# Nanobody design against a Sphingomonas EthD family reductase

Target, an EthD family reductase from Sphingomonas: MYKIVCLIRRLPGVTPEAFRAHYEGVHAPLALSIMPALRSRVRRYVRRFPDPLAGQVDFDVMMEMWFDDKASHEAALADLSNPDVAARIAADEAHFLDRATMRVFAVEECDSLLP

Starting nanobody, numbered sequentially along the chain: QVQLVESGGGLVQAGGSLTLSCVASGRTSSISAMGWFRQAPGKEREFVAAIRWIFGYTNYADSVKGRFTISRDDAKNTVYLQMNSLKPEETAVYYCAASTSYYGWLSEEDYNYWGQGTQVTVSS

Co-folded model of the target and the binder:
Amino acid sequence: MYKIVCLIRRLPGVTPEAFRAHYEGVHAPLALSIMPALRSRVRRYVRRFPDPLAGQVDFDVMMEMWFDDKASHEAALADLSNPDVAARIAADEAHFLDRATMRVFAVEECDSLLP
Amino acid sequence: QVQLVESGGGLVQAGGSLTLSCVASGRTSSISAMGWFRQAPGKEREFVAAIRWIFGYTNYADSVKGRFTISRDDAKNTVYLQMNSLKPEETAVYYCAASTSYYGWLSEEDYNYWGQGTQVTVSS
């Protein structure tokens, strides 16, 4: 699996509750509806909203997308070559998330063997 | 925040070449794409070329395909626009722009940081 993580903060003035509601009710469904290459290639599309247990958490969501491999991730973003798709995604992001805070990276997963 | 500074504009004869540069500074780790737009006098600003930071995908306006090349230098947070076989109608102010959206990179609406612009004048 090729796993992408995106850390994002909400816009100033958007509550954590409003941020989550918009992401789950509007943004994630929109992306899946207008990005068929993403929809067909993503194996997991998940938003993880932190509940801090200690210290300050400096993001409001950890979004993950999992693909079969690096080439599948590349192919899944092909829908963004359509300007109308790209514009609709960007316009929706501007309602609720701080696009300047987006940090995107791939992860290598190292698992412990558990009983 | 992100600041963008363009350079390399100037006067060139038709059929000539210019290279534009744009250096990004500030919170540059959030940049997902950079691009060039241009605005001729009395016209709306139009897309010229863009490059995604991830995978280096490029896109070009049809009017510049085969003549313009966008490239980047990750280490310097710099994007370049090589403009060859320039035409008088390409006289415009050229703007560098940066997007911080993971998805958006092809429309003006995707870009939330803009440079001051650099003048390119192509004499006939």

All structures and outcomes below were computed by a model, and none was measured experimentally.

## 1. W105Q and S107Y

The first variant changed binder Trp105 and Ser107 in CDR3. Neither had known contacts, because the starting design could not be placed reliably on the target.

The predicted effect of the pair on binding was detrimental. The variant could not be placed either, so no contacts explained the decline. The starting design remained the current lead.

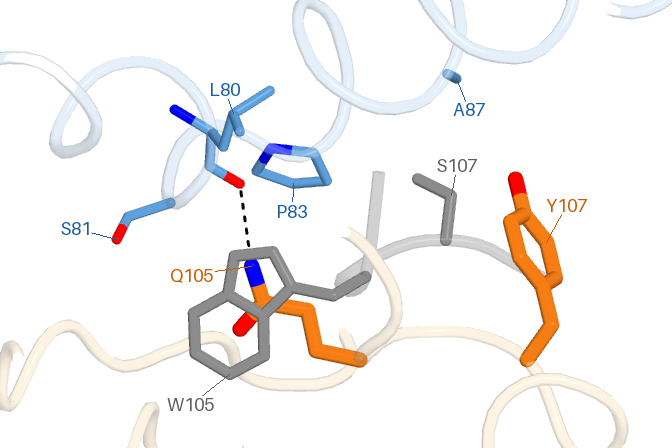
W105Q and S107Y with target Leu80, Ser81, Pro83 and Ala87; old side chains are gray, new ones orange and target residues blue. Only one of the repeated predictions is pictured each time, with dashes for its possible hydrogen bonds; the discussion ignores those that don't recur across predictions.

## 2. Y103T

This mutation replaced binder Tyr103 in CDR3, whose contacts were likewise unknown, with the smaller threonine.

Set against the start, the variant was a far stronger predicted binder and became the current lead. It adopted a defined pose, with Thr103 resting against target Leu80 and Ile89 and hydrogen bonding to Glu93. Threonine's methyl and hydroxyl probably suited this mix of nonpolar and charged neighbors without demanding much room.

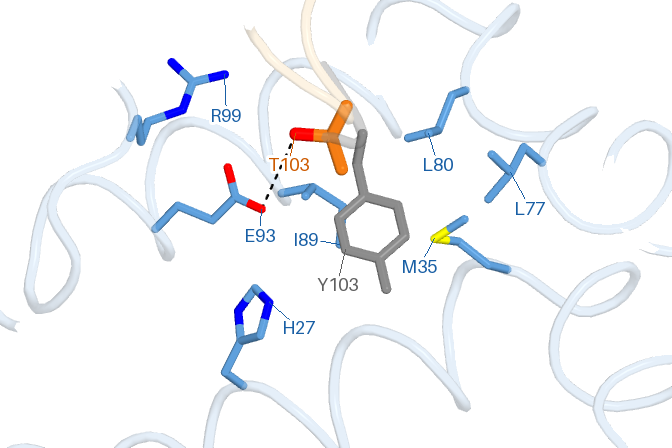
Y103T among target Leu77, Leu80, Ile89, Glu93 and Arg99.

## 3. I54H and S101L

Binder Ile54 in CDR2 had no consistent contact with the target, while Ser101 in CDR3 hydrogen bonded to target Arg99.

Incorporating I54H and S101L boosted predicted affinity, and both were carried forward. His54 made no lasting contact either. Leu101 lay against Arg99, which gained a hydrogen bond from binder Thr103. Leucine may have supported the arginine's aliphatic stem, although neither mutation was tested alone.

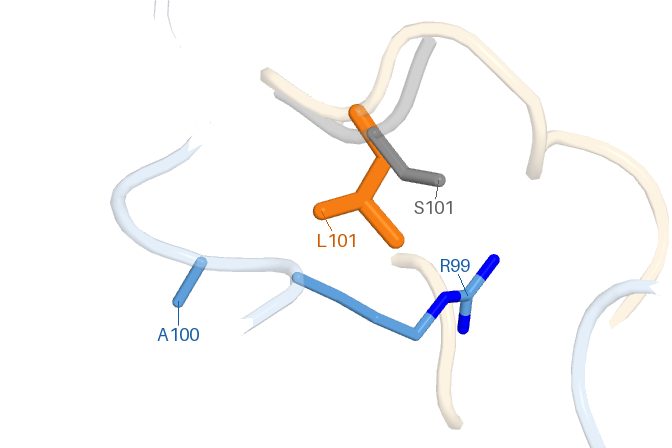
S101L beside target Arg99 and Ala100.

## 4. G56L and Y102W

Binder Gly56 in CDR2 made a backbone hydrogen bond to target Glu74. Tyr102 in CDR3 contacted target Cys6, Met65 and Val104 on the strands and helical His73 and Leu77, also hydrogen bonding to His73.

With G56L and Y102W applied, predicted binding went down sharply, and both were dropped. Leu56 kept the backbone bond, but Trp102 retained only Leu77 and Val104. New contacts from binder Tyr57 to Leu77 and Thr103 to Glu93 did not compensate. The indole may have fitted the pocket poorly, though G56L could also have contributed.

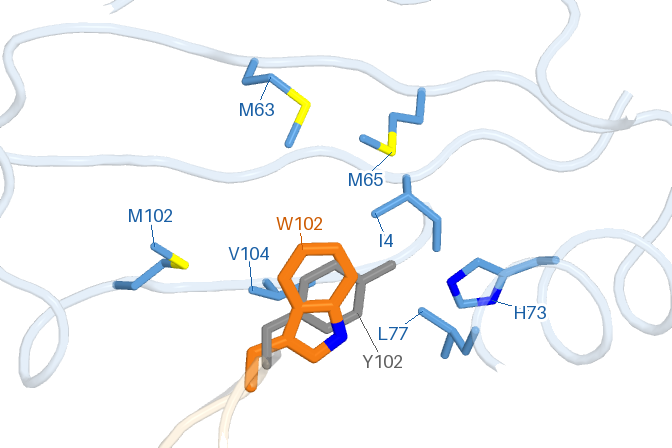
Y102W with target Ile4, Met65, His73, Leu77 and Val104.

## 5. G104D

Binder Gly104 in CDR3 only grazed target Arg99.

G104D greatly weakened predicted binding and was discarded. The model no longer settled on a pose, even though an aspartate might have been expected to pair with the arginine. The loop may have needed glycine's small size or backbone freedom here.

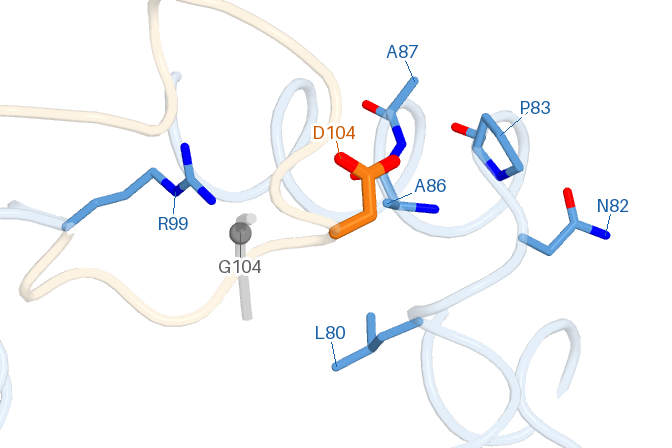
G104D laid onto the earlier design's pose, with target Leu80, Asn82, Pro83, Ala86 and Arg99.

## 6. T103Y

This variant restored the original tyrosine. Binder Thr103 had touched target Leu80 and Ile89 and hydrogen bonded to Glu93 and Arg99.

The predicted effect on binding was strongly detrimental, so threonine stayed. Tyr103 kept Leu80, Ile89 and the Glu93 bond and reached Met102, but lost the Arg99 bond. Binder Phe55 also lost target Leu77, while Gly56 and Trp105 lost their bonds to Glu74 and Leu80. The larger ring probably pushed the rest of the interface out of position.

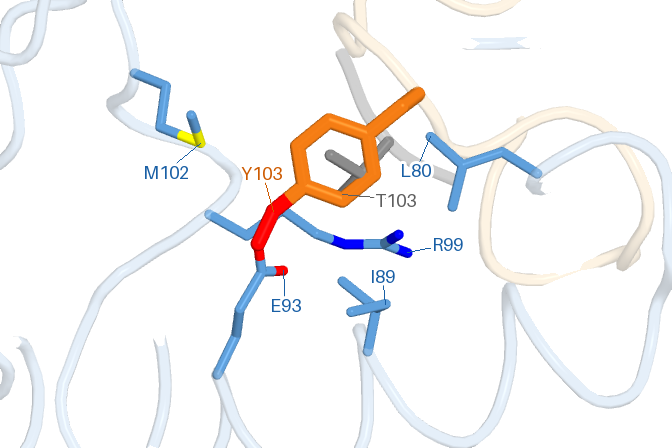
T103Y among target Leu80, Ile89, Glu93, Arg99 and Met102.

## 7. Y57L and W105Y

Binder Tyr57 in CDR2 lay against target Glu74 and Ala78 and hydrogen bonded to the Glu74 backbone. Trp105 bonded to the backbone of target Leu80 and leaned on Ser81.

Compared with the current lead, this variant was a weaker predicted binder and was not kept. Leu57 merely brushed Glu74, Leu77 and Ala78, and Tyr105 bonded to Ser81 instead. Binder Thr103 gained packing with Glu93, but Gly56 lost its Glu74 bond. Giving up these bonds to the helix probably mattered, though the mutations' shares were unclear.

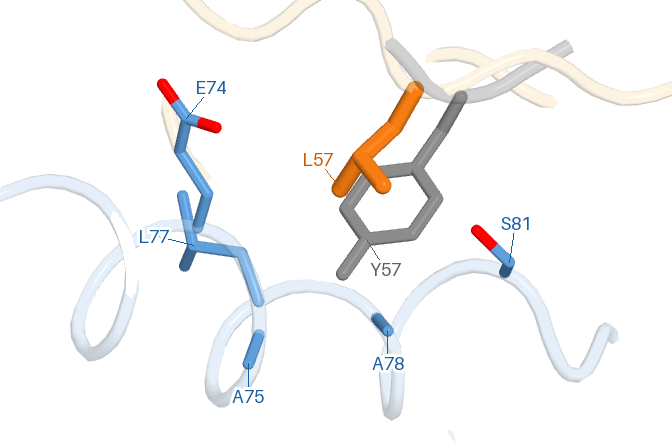
Y57L beside target Glu74, Leu77, Ala78 and Ser81.

## 8. F55L and L101I

Binder Phe55 in CDR2 covered target His73, Glu74 and Leu77, and Leu101 rested on target Arg99.

Incorporating F55L and L101I reduced predicted affinity, leaving the current lead in place. Leu55 kept Glu74 and Leu77, and Ile101 still met Arg99. Binder Leu55 and Tyr102 both lacked packing with His73, and the Gly56 bond disappeared, while Thr103 moved against Glu93. These modest changes did not reveal which mutation was responsible.

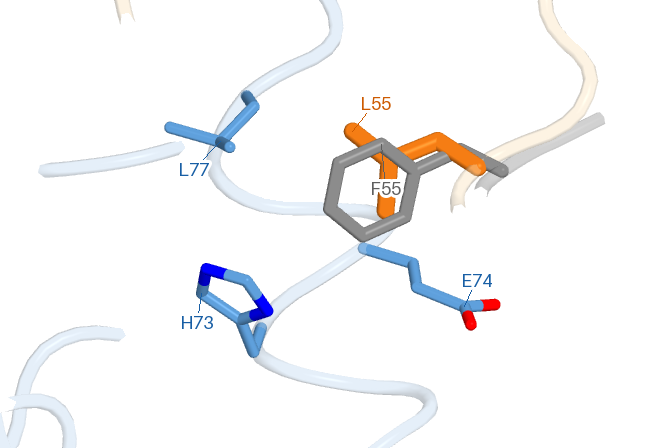
F55L with target His73, Glu74 and Leu77.

## 9. Y57N

Asparagine replaced binder Tyr57, which had contacted target Ala78 and Glu74, including the latter's backbone.

When Y57N was applied, predicted binding went down, and tyrosine was retained. Asn57 made only a glancing contact with Glu74, and the neighboring Gly56 lost its bond. Polarity alone seemed insufficient without tyrosine's reach and flat surface.

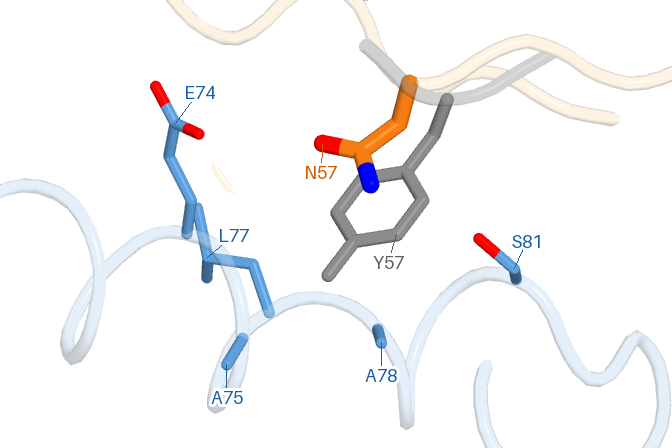
Y57N beside target Glu74, Leu77, Ala78 and Ser81.

## 10. L106V

Binder Leu106 in CDR3 sat against target Ser81 and Pro83.

L106V weakened predicted binding by a wide margin and was set aside. Val106 reached only Pro83. Binder Trp105 gained packing with Leu80, but the bonds from Gly56 to Glu74 and Thr103 to Arg99 were lost. The shorter side chain may have let the loop sit differently.

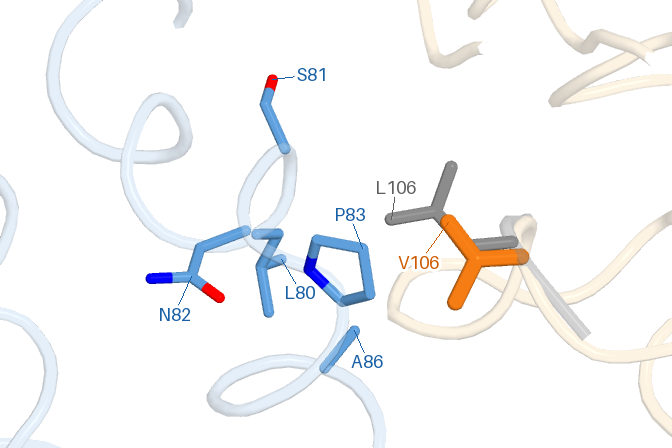
L106V with target Leu80, Ser81, Asn82, Pro83 and Ala86.

## 11. T100L

Binder Thr100 in CDR3 made only slight contact with target Ala100.

The predicted effect of T100L on binding was about neutral, and the current lead was unchanged. Leu100 found no regular partner, suggesting that this position lay at the edge of the interface.

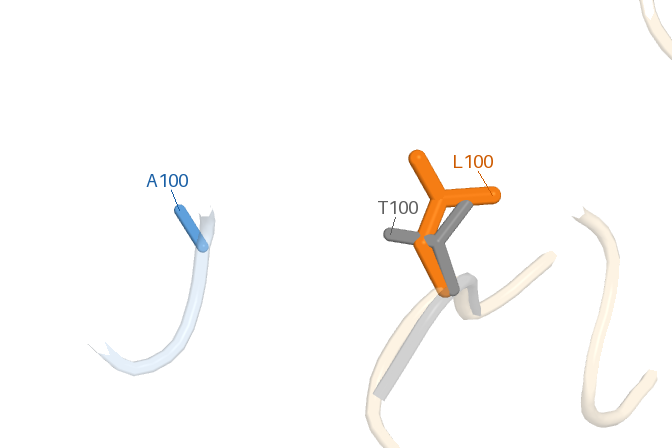
T100L near target Ala100.

## 12. L106G

This mutation removed the binder Leu106 side chain that met target Ser81 and Pro83.

The variant was a much weaker predicted binder than the current lead and was dropped. Gly106 had no persistent target contact. As with valine, binder Trp105 settled against Leu80 while the Gly56–Glu74 and Thr103–Arg99 bonds vanished. Leucine probably helped position the loop as well as supplying its own contacts.

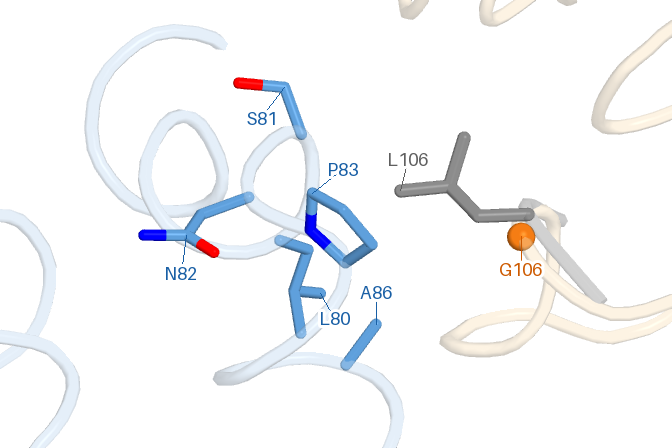
L106G with target Leu80, Ser81, Asn82, Pro83 and Ala86.

## 13. N59Q and Y102G

Binder Asn59 in CDR2 hydrogen bonded to the backbone of target Ser81. Tyr102 occupied the pocket formed by target Cys6, Met65, His73, Leu77 and Val104.

Incorporating N59Q and Y102G cut predicted affinity severely, and neither was kept. No dependable pose remained. Emptying the pocket was a plausible cause, but this variant could not separate that from lengthening residue 59.

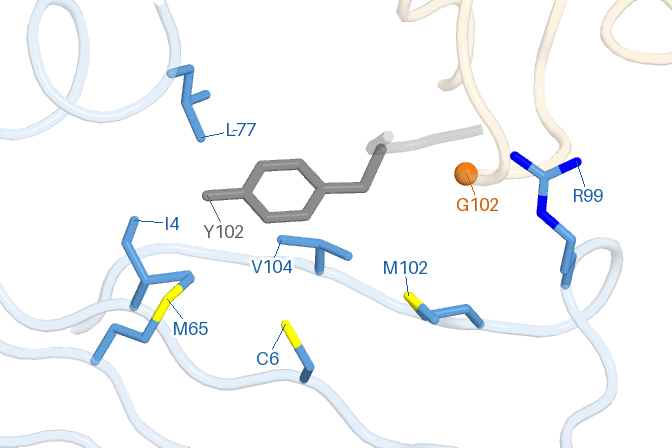
Y102G laid onto the earlier design's pose, with target Cys6, Met65, Leu77 and Val104.

## 14. Y102S

Serine kept a hydroxyl at binder position 102 but removed the ring that filled the target pocket and reached His73.

With Y102S applied, predicted binding fell steeply, so tyrosine stayed. The binding pose was again uncertain. This single mutation suggested that Tyr102 anchored the interface, and that a short polar residue could not stand in for it.

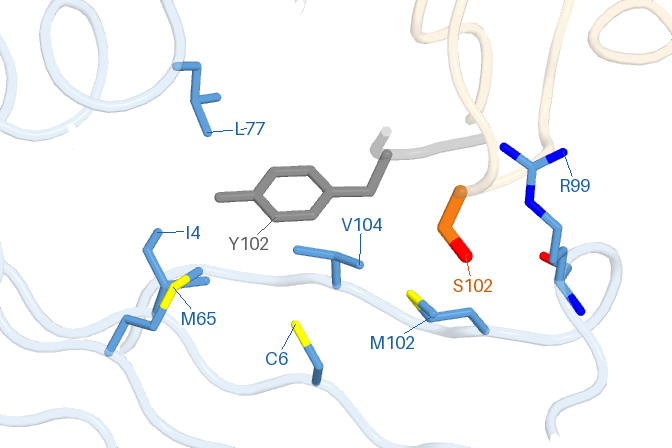
Y102S laid onto the earlier design's pose, with target Cys6, Met65, Leu77 and Val104.

## 15. L106F

Here phenylalanine replaced binder Leu106 at its contact with target Ser81 and Pro83.

L106F greatly weakened predicted binding and was not adopted. Phe106 kept both partners and added Asn82 and Ala86, and binder Asn59 gained packing with Ser81. However, the Thr103–Arg99 bond was lost, as with valine and glycine. Leucine's particular shape seemed to matter more than the extent of contact.

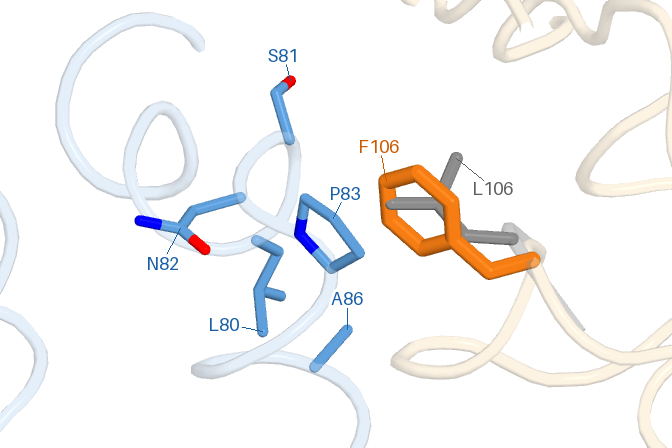
L106F with target Leu80, Ser81, Asn82, Pro83 and Ala86.

## 16. F55E

This mutation put a negative charge in place of binder Phe55, which lay over target His73, Glu74 and Leu77.

The predicted effect on binding was favorable, and the variant became the current lead. Glu55 touched Glu74 and Leu77 but not His73. Binder Trp105 gained packing with Leu80, while Gly56 lost its Glu74 bond, which was therefore apparently dispensable. The contacts did not explain the gain, particularly with an acid placed beside another acid.

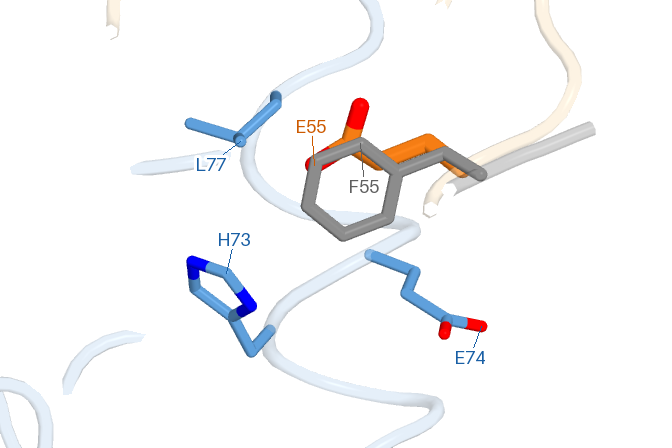
F55E with target His73, Glu74 and Leu77.

## 17. G104P

Proline replaced binder Gly104, which had only a marginal contact with target Arg99.

Set against the current lead, the variant was a far weaker predicted binder and was discarded. Pro104 still skimmed Arg99, but binder Tyr102 lost Cys6 and Thr103 lost its Arg99 bond. Binder Asn59 traded its Ser81 bond for packing, and Tyr57 gained Leu77 and Ser81. Together with G104D, this suggested that glycine allowed the loop shape its neighbors needed.

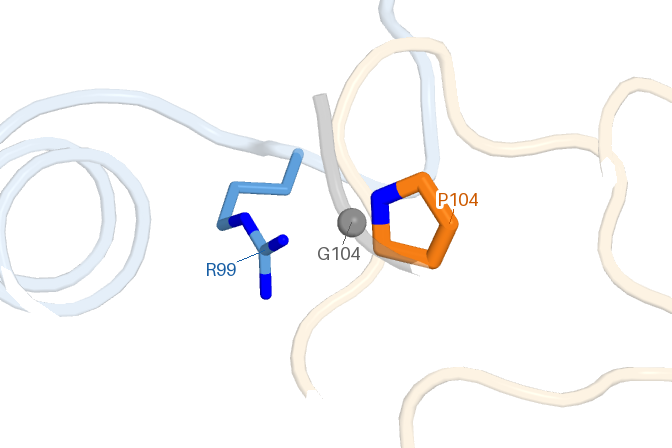
G104P beside target Arg99.

## 18. Y57L

Y57L was now tested alone, removing the binder ring that touched target Glu74 and Ala78 and bonded to the Glu74 backbone.

Incorporating it reduced predicted affinity, so Tyr57 remained. Leu57 packed against Leu77 instead, and binder Thr103 gained packing with Glu93. Given the asparagine result, the position probably needed tyrosine's ring and hydroxyl together.

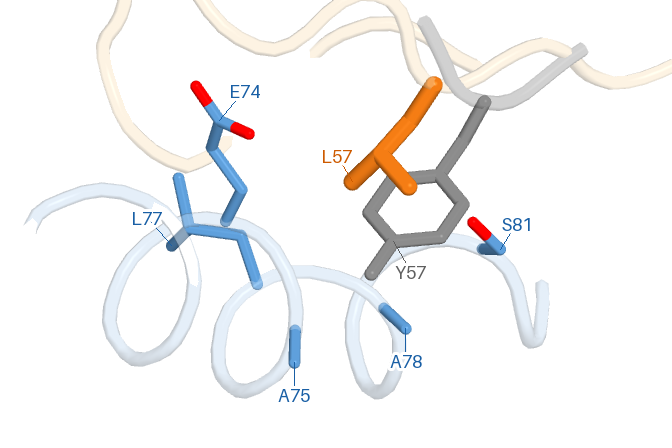
Y57L beside target Glu74, Leu77, Ala78 and Ser81.

## 19. D110F

Binder Asp110 in CDR3 formed a salt bridge with target Arg99.

When D110F was applied, predicted binding went down sharply, and aspartate was retained. The pose shifted, with Phe110 against target Ala86. Binder Glu55 left Glu74 and Leu77 for His73 and a backbone bond with Lys70, and Tyr57 switched its bond from Glu74 to the Lys70 backbone. The salt bridge had probably helped fix the binder's orientation.

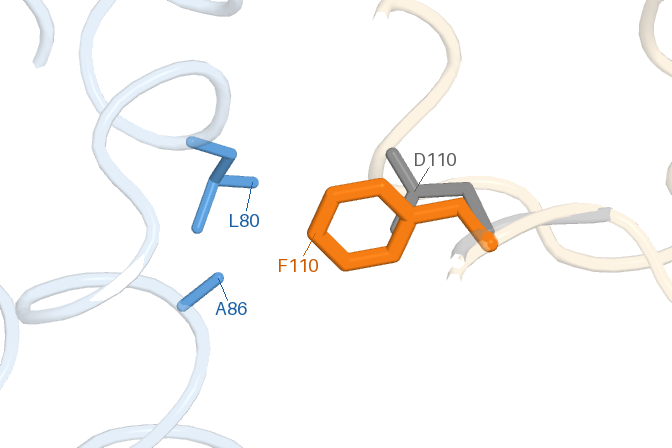
D110F with target Leu80 and Ala86, the old binder laid onto the new pose.

## Final design

The best design was variant 16, carrying I54H, F55E, S101L and Y103T. It had a confidently modeled interface and was predicted to bind far better than the start.

Final sequence: QVQLVESGGGLVQAGGSLTLSCVASGRTSSISAMGWFRQAPGKEREFVAAIRWHEGYTNYADSVKGRFTISRDDAKNTVYLQMNSLKPEETAVYYCAASTLYTGWLSEEDYNYWGQGTQVTVSS

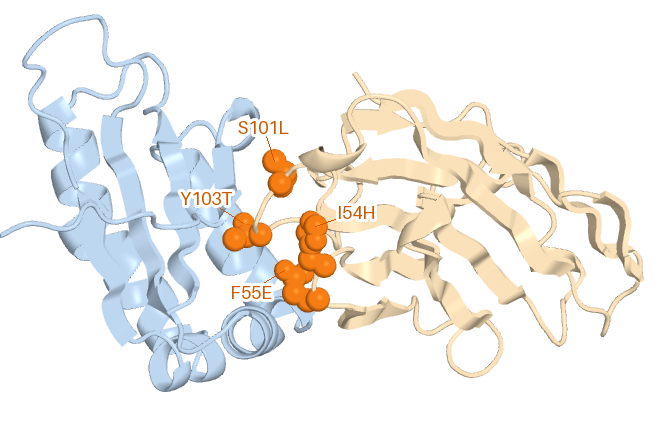
The final complex, with the target pale blue, the binder pale orange and side chains that differ from the start as orange spheres.

## What the target wants from a binder

The predictions favored an interface centered on CDR3. Binder position 102 called for tyrosine, filling the pocket of target Cys6, Met65, Leu77 and Val104 and bonding to His73. Position 103 suited a compact threonine, touching target Leu80 and Ile89 while bonding to Glu93 and Arg99. Target Arg99 also took a salt bridge from binder Asp110 and nonpolar support from Leu101. Binder Gly104 appeared to shape the loop, and Leu106 fitted target Ser81 and Pro83.

Along the target helix, the models favored binder Tyr57 against Glu74 and Ala78, and glutamate over phenylalanine at 55. Binder Asn59 and Trp105 bonded to the backbones of target Ser81 and Leu80, although neither was changed alone.

The predictions argued against shrinking binder residue 102, putting a bulky ring at 103, replacing Gly104 or Tyr57, resizing Leu106 and removing the charge at 110. Extra local contacts did not help when they disturbed the bonding around target Arg99.